# Side-chain swaps in an antibody against a Glaciecola four-helix bundle

The starting design was an antibody Fv modelled against a mostly helical face of a four-helix bundle protein from Glaciecola. Every structure and outcome here was computed, so the verdicts reflect predicted interfaces rather than measured affinities.

Target: MYQYQLDSYERAVRAQNCGHDVDIIDCYVHLGLQRAQQCQTGADTRRVYFRVISTLEEAMCDHLLSAHWRQHCFRVIKRLTPLIFEILNENEYRKLIAKISSLAEYFLPTKRSQQSR

Starting design: VH: EVKLEESGGGLVQPGGSLKLSCAASGFTLDDYQMSWVRQTPDKRLELVAATSKGGRRIYYPDSVKGRFTISRDRAKNTLYLQMSSLKSEDTAMYYCTRTSDRSPGLFDYWGQGTLVTVSA VL: DIVMTQSQKFMSTSVGDRVTVTCKASQNGIINVAWYQQKPGQSPKGLIYSDDFRASGVPDRFIGSGSGTDFTLTISNVQSGDLAEYFCQQYDGLPRTFGAGTKLELK

Numbering runs sequentially along each chain, and antibody residues are marked VH or VL. VL Ile30 lay among target Phe74, Lys78, Ile97 and Ile100. VL Asp51 formed a salt bridge with target Lys78, while VL Asn32 and Asp92 supplied hydrogen bonds. VL Leu94 rested against target Phe85 and nearby residues, and VH Gln33 and Lys53 hydrogen-bonded to target Glu86.

Each candidate was built from the best design so far, called the parent sequence.

## Candidate 1

VH R56N + R57F was predicted to benefit binding relative to the starting design. VH Arg57 had hydrogen-bonded to the backbone of target Leu88, whereas phenylalanine lay against target Phe85, Asn89 and Glu90. VH position 56 made no lasting contact in either form. Aromatic packing is therefore the likelier explanation, although neither swap was tested alone. Both were carried forward.

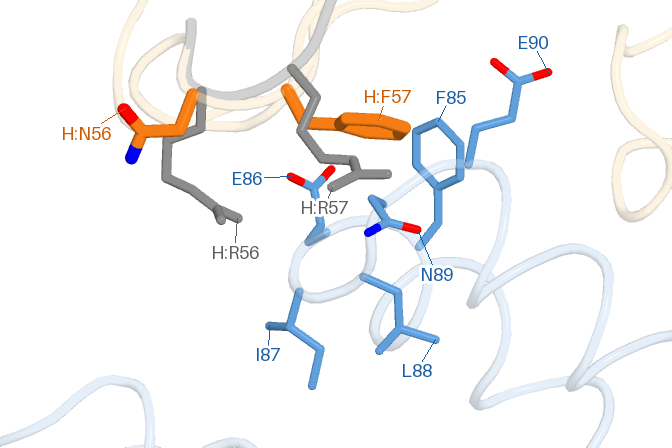
VH R57F and R56N near target Phe85, Leu88, Asn89 and Glu90, with old side chains gray, new ones orange and target residues blue. In every panel, a dashed line is a polar contact in that particular model; the text follows the consensus of the predictions, so the two can differ.

## Candidate 2

VH F57L + VL G29D + I31V + N32M was predicted to be strongly affinity-reducing. The complex could not be placed reliably, leaving the new contacts unknown. VL Asn32 had hydrogen-bonded to the backbone of target Lys78, a role methionine's side chain cannot fill, though any of the swaps may have contributed. The parent sequence was kept.

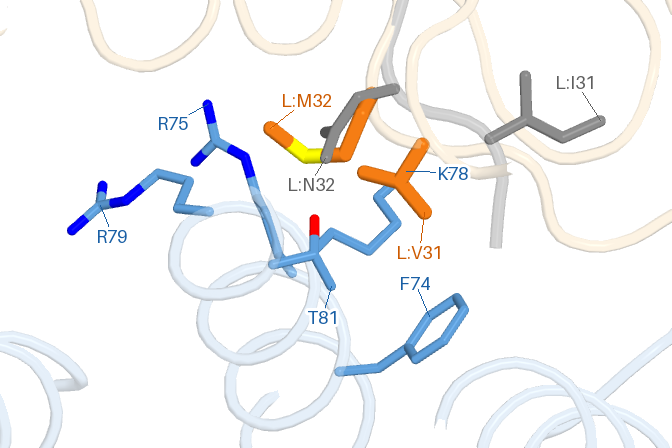
VL N32M and I31V laid onto the parent's pose, near target Phe74, Lys78 and Thr81.

## Candidate 3

The VH P104L + VL I30L + P95R variant was modelled as much the stronger binder. VH Leu104 exchanged proline's contact with target Pro82 for packing against Arg79 and Leu83. VL Leu30 kept the largely nonpolar patch of target Phe74, Lys78, Ile97 and Ile100, but gave up Thr81 and a backbone hydrogen bond to Ser101.

VL Arg95, replacing a proline without lasting contacts, brought a like charge near target Arg94, normally a liability. However, VL Asp92 gained a salt bridge to that arginine while losing its bond to target Thr81. VH Phe57 also lost some packing. Better leucine fit and the new charge pair may have outweighed these costs. All three swaps entered the parent sequence.

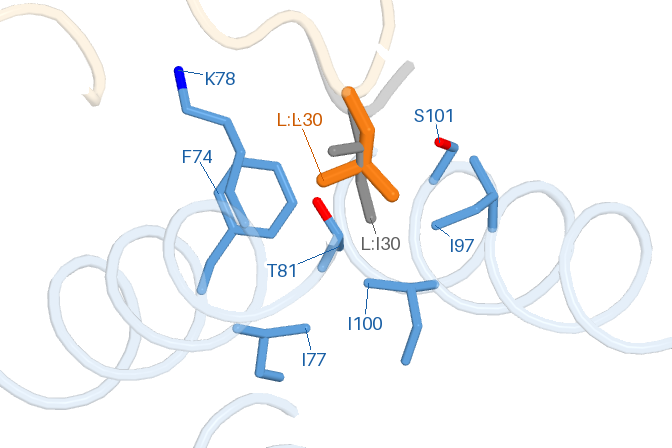
VL I30L among target Phe74, Lys78, Ile97 and Ile100.

## Candidate 4

Calculations indicated that VH F57V + VL G29I + D92L strongly disfavored complex formation. No dependable binding arrangement emerged. Leucine could not reproduce VL Asp92's hydrogen bond to target Tyr93 or its salt bridge to Arg94, one plausible cost among several. The swaps were dropped.

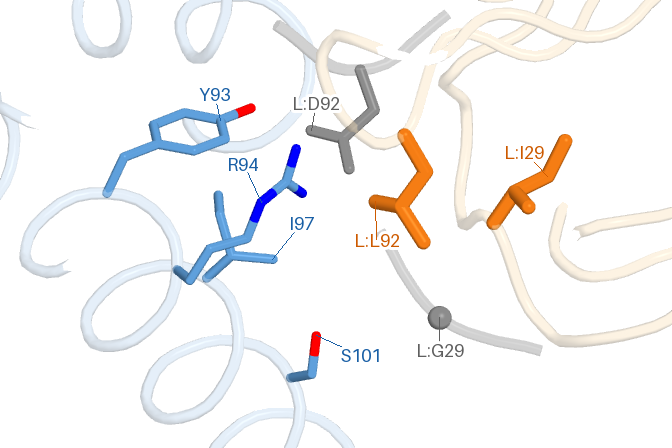
VL D92L and G29I laid onto the parent's pose, near target Tyr93, Arg94, Ile97 and Ser101.

## Candidate 5

Given VL S50Y + G93M, binding was expected to be greatly diminished. VL Ser50 had sat against target Arg79, and VL Gly93 had grazed target Phe85 and Tyr93. Both small residues became bulky, but the pose was too uncertain to show whether crowding was responsible. Neither swap was kept.

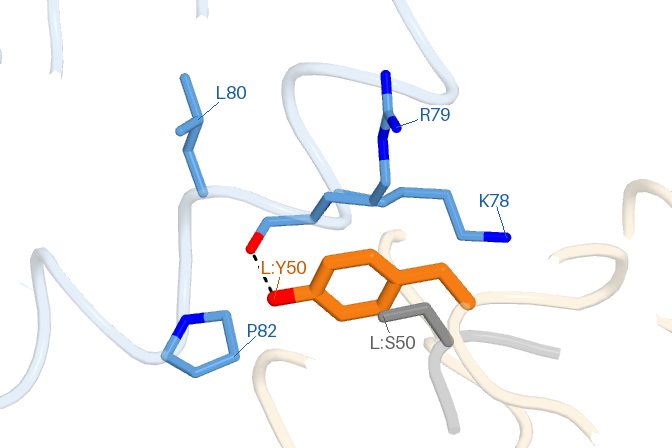
VL S50Y beside target Lys78, Arg79 and Pro82.

## Candidate 6

On this prediction, VH L104F + VL G93N + R95L would make binding much weaker. VH Phe104 retained leucine's partners, target Arg79 and Leu83, and VL Asn93 pressed against target Phe85. VL Leu95 removed the like charge near target Arg94. Yet the antibody shifted, losing the VL Asp92 salt bridge to that arginine and the VL Asn32 bond to target Thr81. Those losses may have outweighed any relief, and the parent sequence stood.

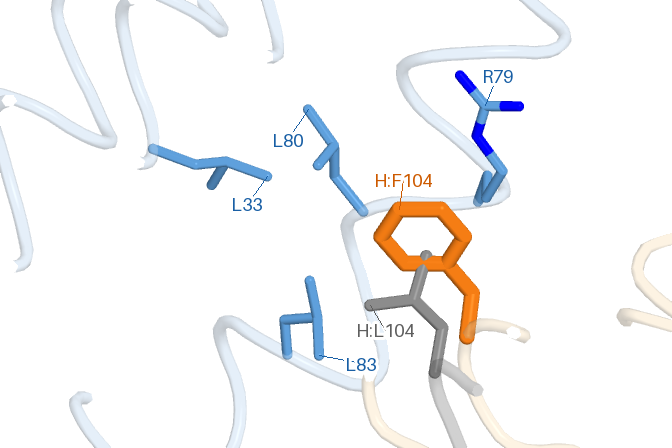
VH L104F near target Leu33, Arg79, Leu80 and Leu83.

## Candidate 7

VL G29P + S50F was predicted to be detrimental to binding. VL Pro29, like glycine, only brushed the target. VL Phe50 kept serine's contact with target Arg79 and added Pro82, and VL Arg95 gained a salt bridge to target Glu90. Perhaps offsetting this, VH Leu104 moved from target Arg79 to Pro82, and VH Lys53 lost its backbone bond to target Glu86. The pair was discarded.

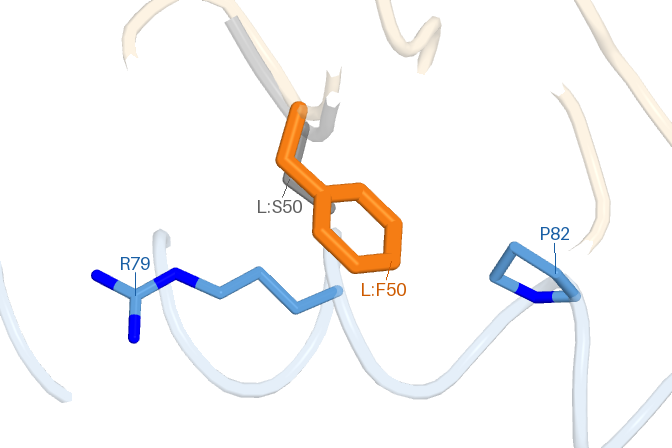
VL S50F beside target Arg79 and Pro82.

## Candidate 8

For VH Q33Y + L104Q + VL L30W + D92I, the computed verdict was strongly affinity-reducing. The model found no convincing placement. The swaps replaced hydrogen-bond partners of target Glu86 and Tyr93 along with both recently added leucines, so no single cause could be assigned. None was retained.

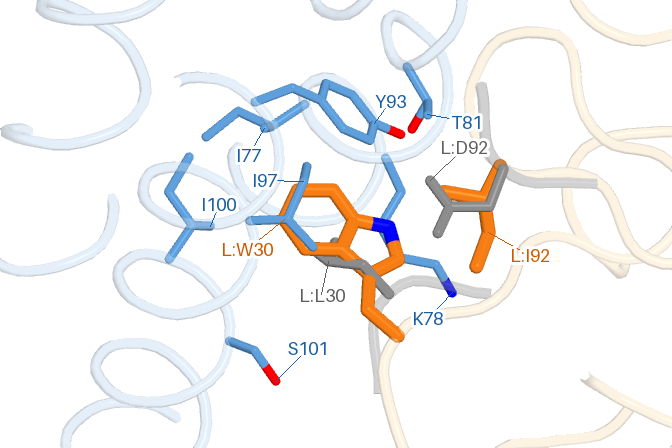
VL L30W and D92I near target Lys78, Thr81, Tyr93 and Ile97.

## Candidate 9

The VH L104I + VL S50Y + D51S + D92Y variant was modelled as much the weaker binder. Its pose was unresolved. VL Asp51 and Asp92 had paired with target Lys78 and Arg94, so removing both acids plausibly spoiled the charge match. The parent sequence was unchanged.

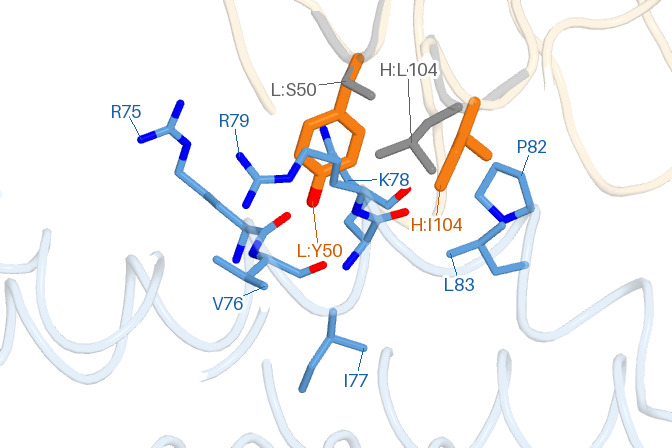
VH L104I and VL S50Y laid onto the parent's pose, near target Lys78, Arg79, Pro82 and Leu83.

## Candidate 10

Calculations indicated that VH G105L + VL L30F strongly disfavored complex formation. VH Leu105 leaned on target Pro82, which glycine had only skimmed. VL Phe30 kept leucine's partners and added target Thr81 and Ser101, while VL Asn32 lost its bond to that threonine. The added bulk may have disturbed this polar contact, a reminder that touching more of the target need not help. Both swaps were dropped.

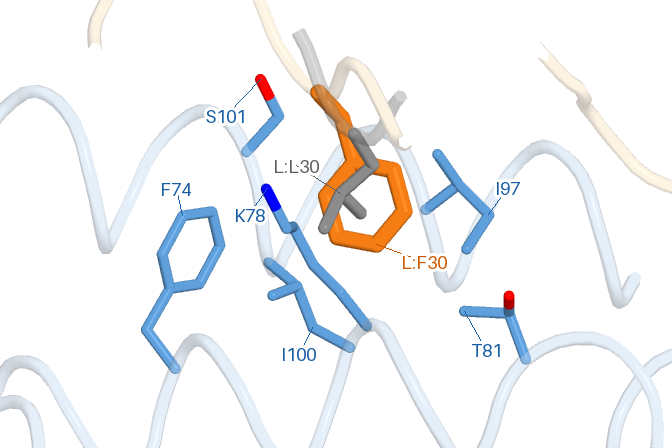
VL L30F among target Phe74, Lys78, Thr81, Ile97 and Ile100.

## Candidate 11

Given VH F57L + VL S50V, the model expected greatly diminished binding. VH Leu57 touched target Phe85 instead of Asn89, and VL Val50 stayed on target Arg79 as serine had. VH Lys53 lost its backbone bond to target Glu86, but VL gained contacts elsewhere, leaving the size of the decline poorly explained. The parent sequence was kept.

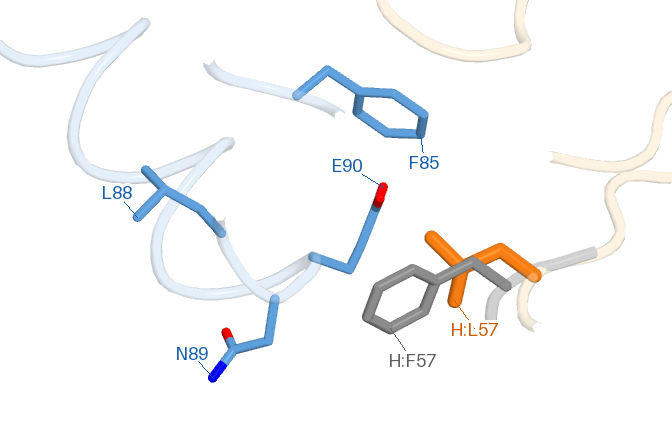
VH F57L beside target Phe85, Leu88, Asn89 and Glu90.

## Candidate 12

On this prediction, VH S52G + VL L30G + D51S would make binding far weaker. All three positions fell out of steady contact, though VH Ser52 had made little. VL Gly30 vacated the nonpolar patch, VL Ser51 lost the salt bridge to target Lys78, and VL Ile31 lost its backbone bond to the same lysine. Releasing this region probably drove the decline, and the swaps were discarded.

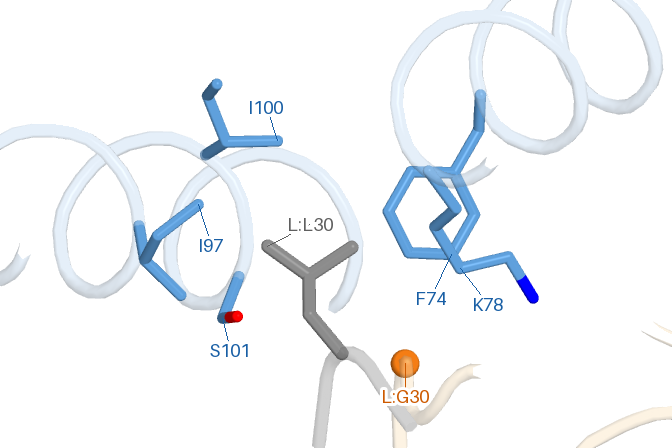
VL L30G near target Phe74, Lys78, Ile97 and Ile100.

## Candidate 13

VH L104W + VL I31L + F53G was predicted to be roughly neutral for binding. VH Trp104 kept target Arg79 and Leu83 and reached Leu33 and Leu80 as well. VL Leu31 preserved the backbone bond to target Lys78, while VL Gly53 gave up phenylalanine's contact with target Arg79. Gains and losses in packing may have cancelled. The parent sequence stayed as it was.

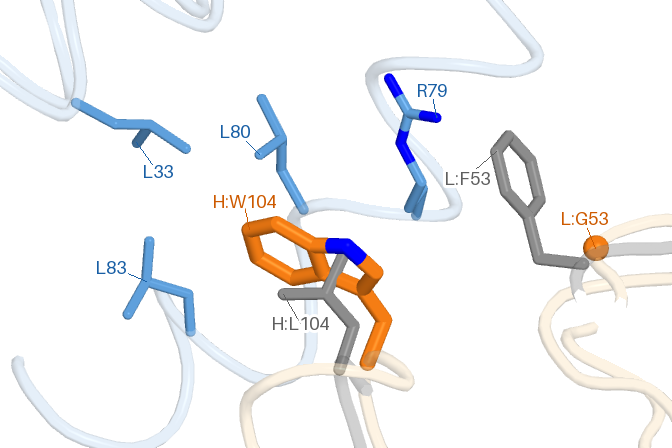
VH L104W and VL F53G near target Leu33, Arg79, Leu80 and Leu83.

## Candidate 14

VL L30V + I31V + N32D was computed to be strongly affinity-reducing. The shorter VL Val30 no longer reached target Phe74 or Ile100, although VL Val31 kept its backbone bond. VL Asp32 still bonded to target Thr81 but not to the Lys78 backbone, consistent with losing asparagine's hydrogen-bond donor. VH Lys53 also lost its bond to target Glu86. These losses may have acted together, and no swap was retained.

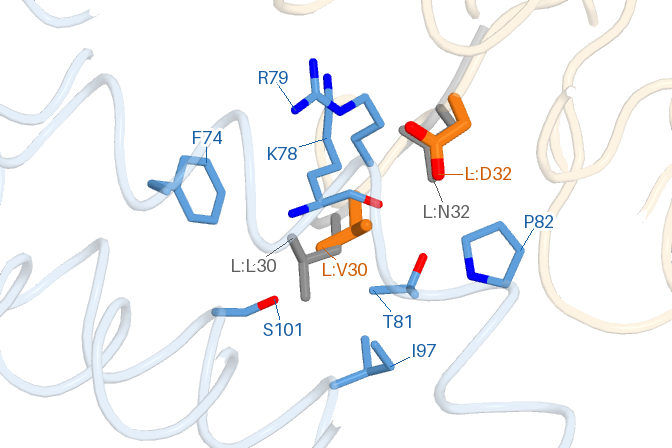
VL L30V and N32D near target Phe74, Lys78, Thr81 and Ile97.

## Candidate 15

The VL S50A + G93L variant was modelled as a far weaker binder. VL Ala50 remained against target Arg79, and VL Leu93 turned glycine's light touch into packing against target Phe85, Glu90, Tyr93 and Arg94. Meanwhile, VH Gln33 and Lys53 lost their bonds to target Glu86, and VH Phe57 left target Asn89. The extra VL packing seemed to come at VH's expense. The pair was dropped.

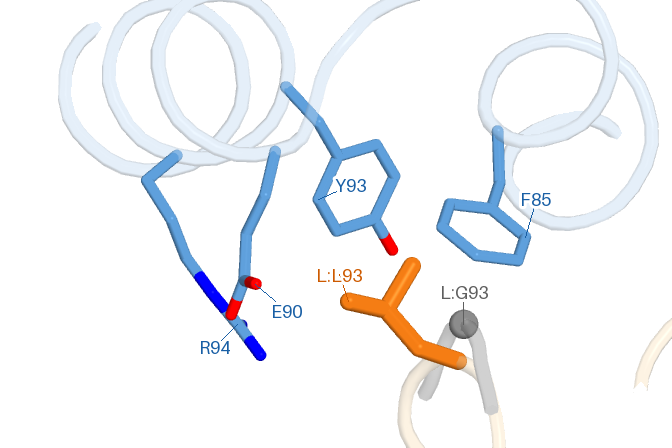
VL G93L among target Phe85, Glu90, Tyr93 and Arg94.

## Candidate 16

Calculations indicated that VL Y91F + D92Y strongly disfavored complex formation. VL position 91 only grazed target Pro82 in either form. VL Tyr92 lay against target Tyr93 and Ile97 but lacked aspartate's hydrogen bond and salt bridge, suggesting that packing was a poor substitute here. The parent sequence stood.

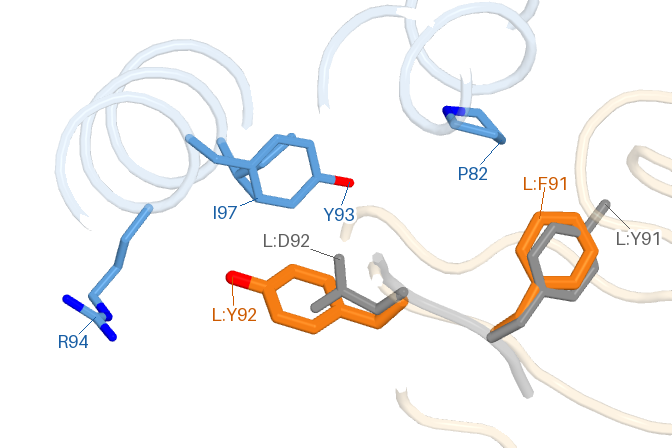
VL D92Y and Y91F near target Pro82, Tyr93, Arg94 and Ile97.

## Candidate 17

Given VH G54D + N56R + S103L + VL F53L, binding was expected to improve. Unlike asparagine, the restored VH Arg56 hydrogen-bonded to the backbone of target Leu88. VH positions 54 and 103 made no lasting contact before or after, and VL Leu53 kept phenylalanine's place against target Arg79.

Elsewhere, VL Asp52 gained a salt bridge to target Arg79, VH Asp101 met target Leu83, and VL Tyr91 settled onto target Pro82. The benefit may thus have been partly indirect, and no single swap could be credited. All four were carried forward.

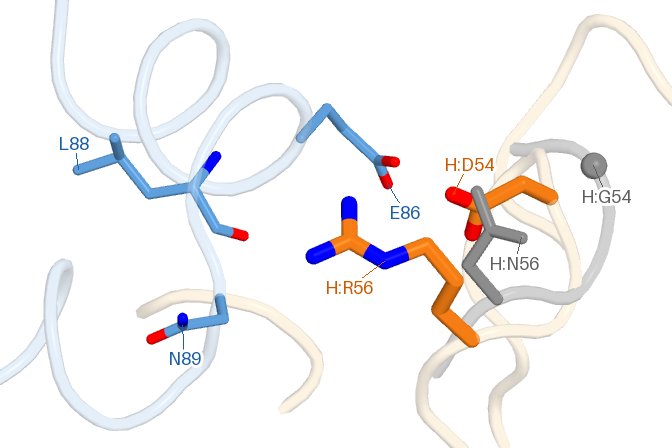
VH N56R and G54D near target Glu86, Leu88 and Asn89.

## The final design

Candidate 17 was the best overall, with a confidently modelled interface and predicted binding far better than the starting design's. Its net changes were VH G54D + R57F + S103L + P104L and VL I30L + F53L + P95R.

Final design: VH: EVKLEESGGGLVQPGGSLKLSCAASGFTLDDYQMSWVRQTPDKRLELVAATSKDGRFIYYPDSVKGRFTISRDRAKNTLYLQMSSLKSEDTAMYYCTRTSDRLLGLFDYWGQGTLVTVSA VL: DIVMTQSQKFMSTSVGDRVTVTCKASQNGLINVAWYQQKPGQSPKGLIYSDDLRASGVPDRFIGSGSGTDFTLTISNVQSGDLAEYFCQQYDGLRRTFGAGTKLELK

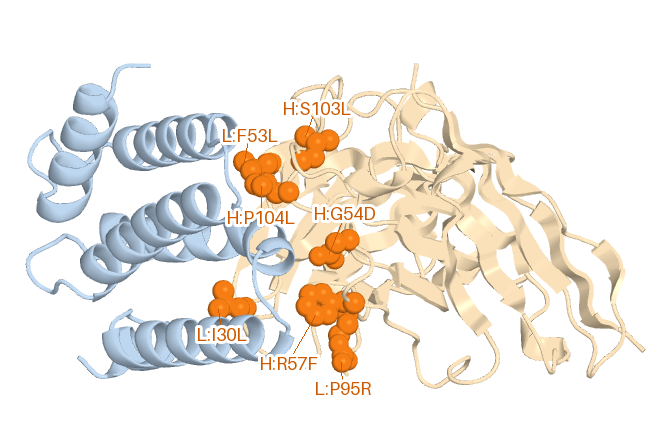
The whole final complex, with the target pale blue, the antibody pale orange and side chains that differ from the start as orange spheres.

## What this target wants from a binder

Because swaps always came in groups, these preferences are inferences. The predictions favored a medium-sized aliphatic residue, leucine, at VL 30 against target Phe74, Ile97 and Ile100. Candidates with smaller or aromatic residues there fared much worse. They also favored aspartates at VL 51, 52 and 92, facing target Lys78, Arg79 and Arg94 respectively, and asparagine at VL 32 to bond with target Thr81 and the Lys78 backbone.

On VH, the favored arrangement placed Phe57 against target Phe85 and Asn89, with VH Arg56 reaching the target Leu88 backbone. VH Gln33 and the VH Lys53 backbone held target Glu86. Leucine at VH 104 suited target Arg79 and Leu83, although tryptophan was tolerated in one combination.

The predictions argued against removing the acids at VL 51 or 92, replacing VL Ser50, or enlarging VL Gly29, VL Gly93 or VH Gly105. Extra packing repeatedly failed to improve predicted binding when hydrogen bonds to target Glu86 were lost along the way.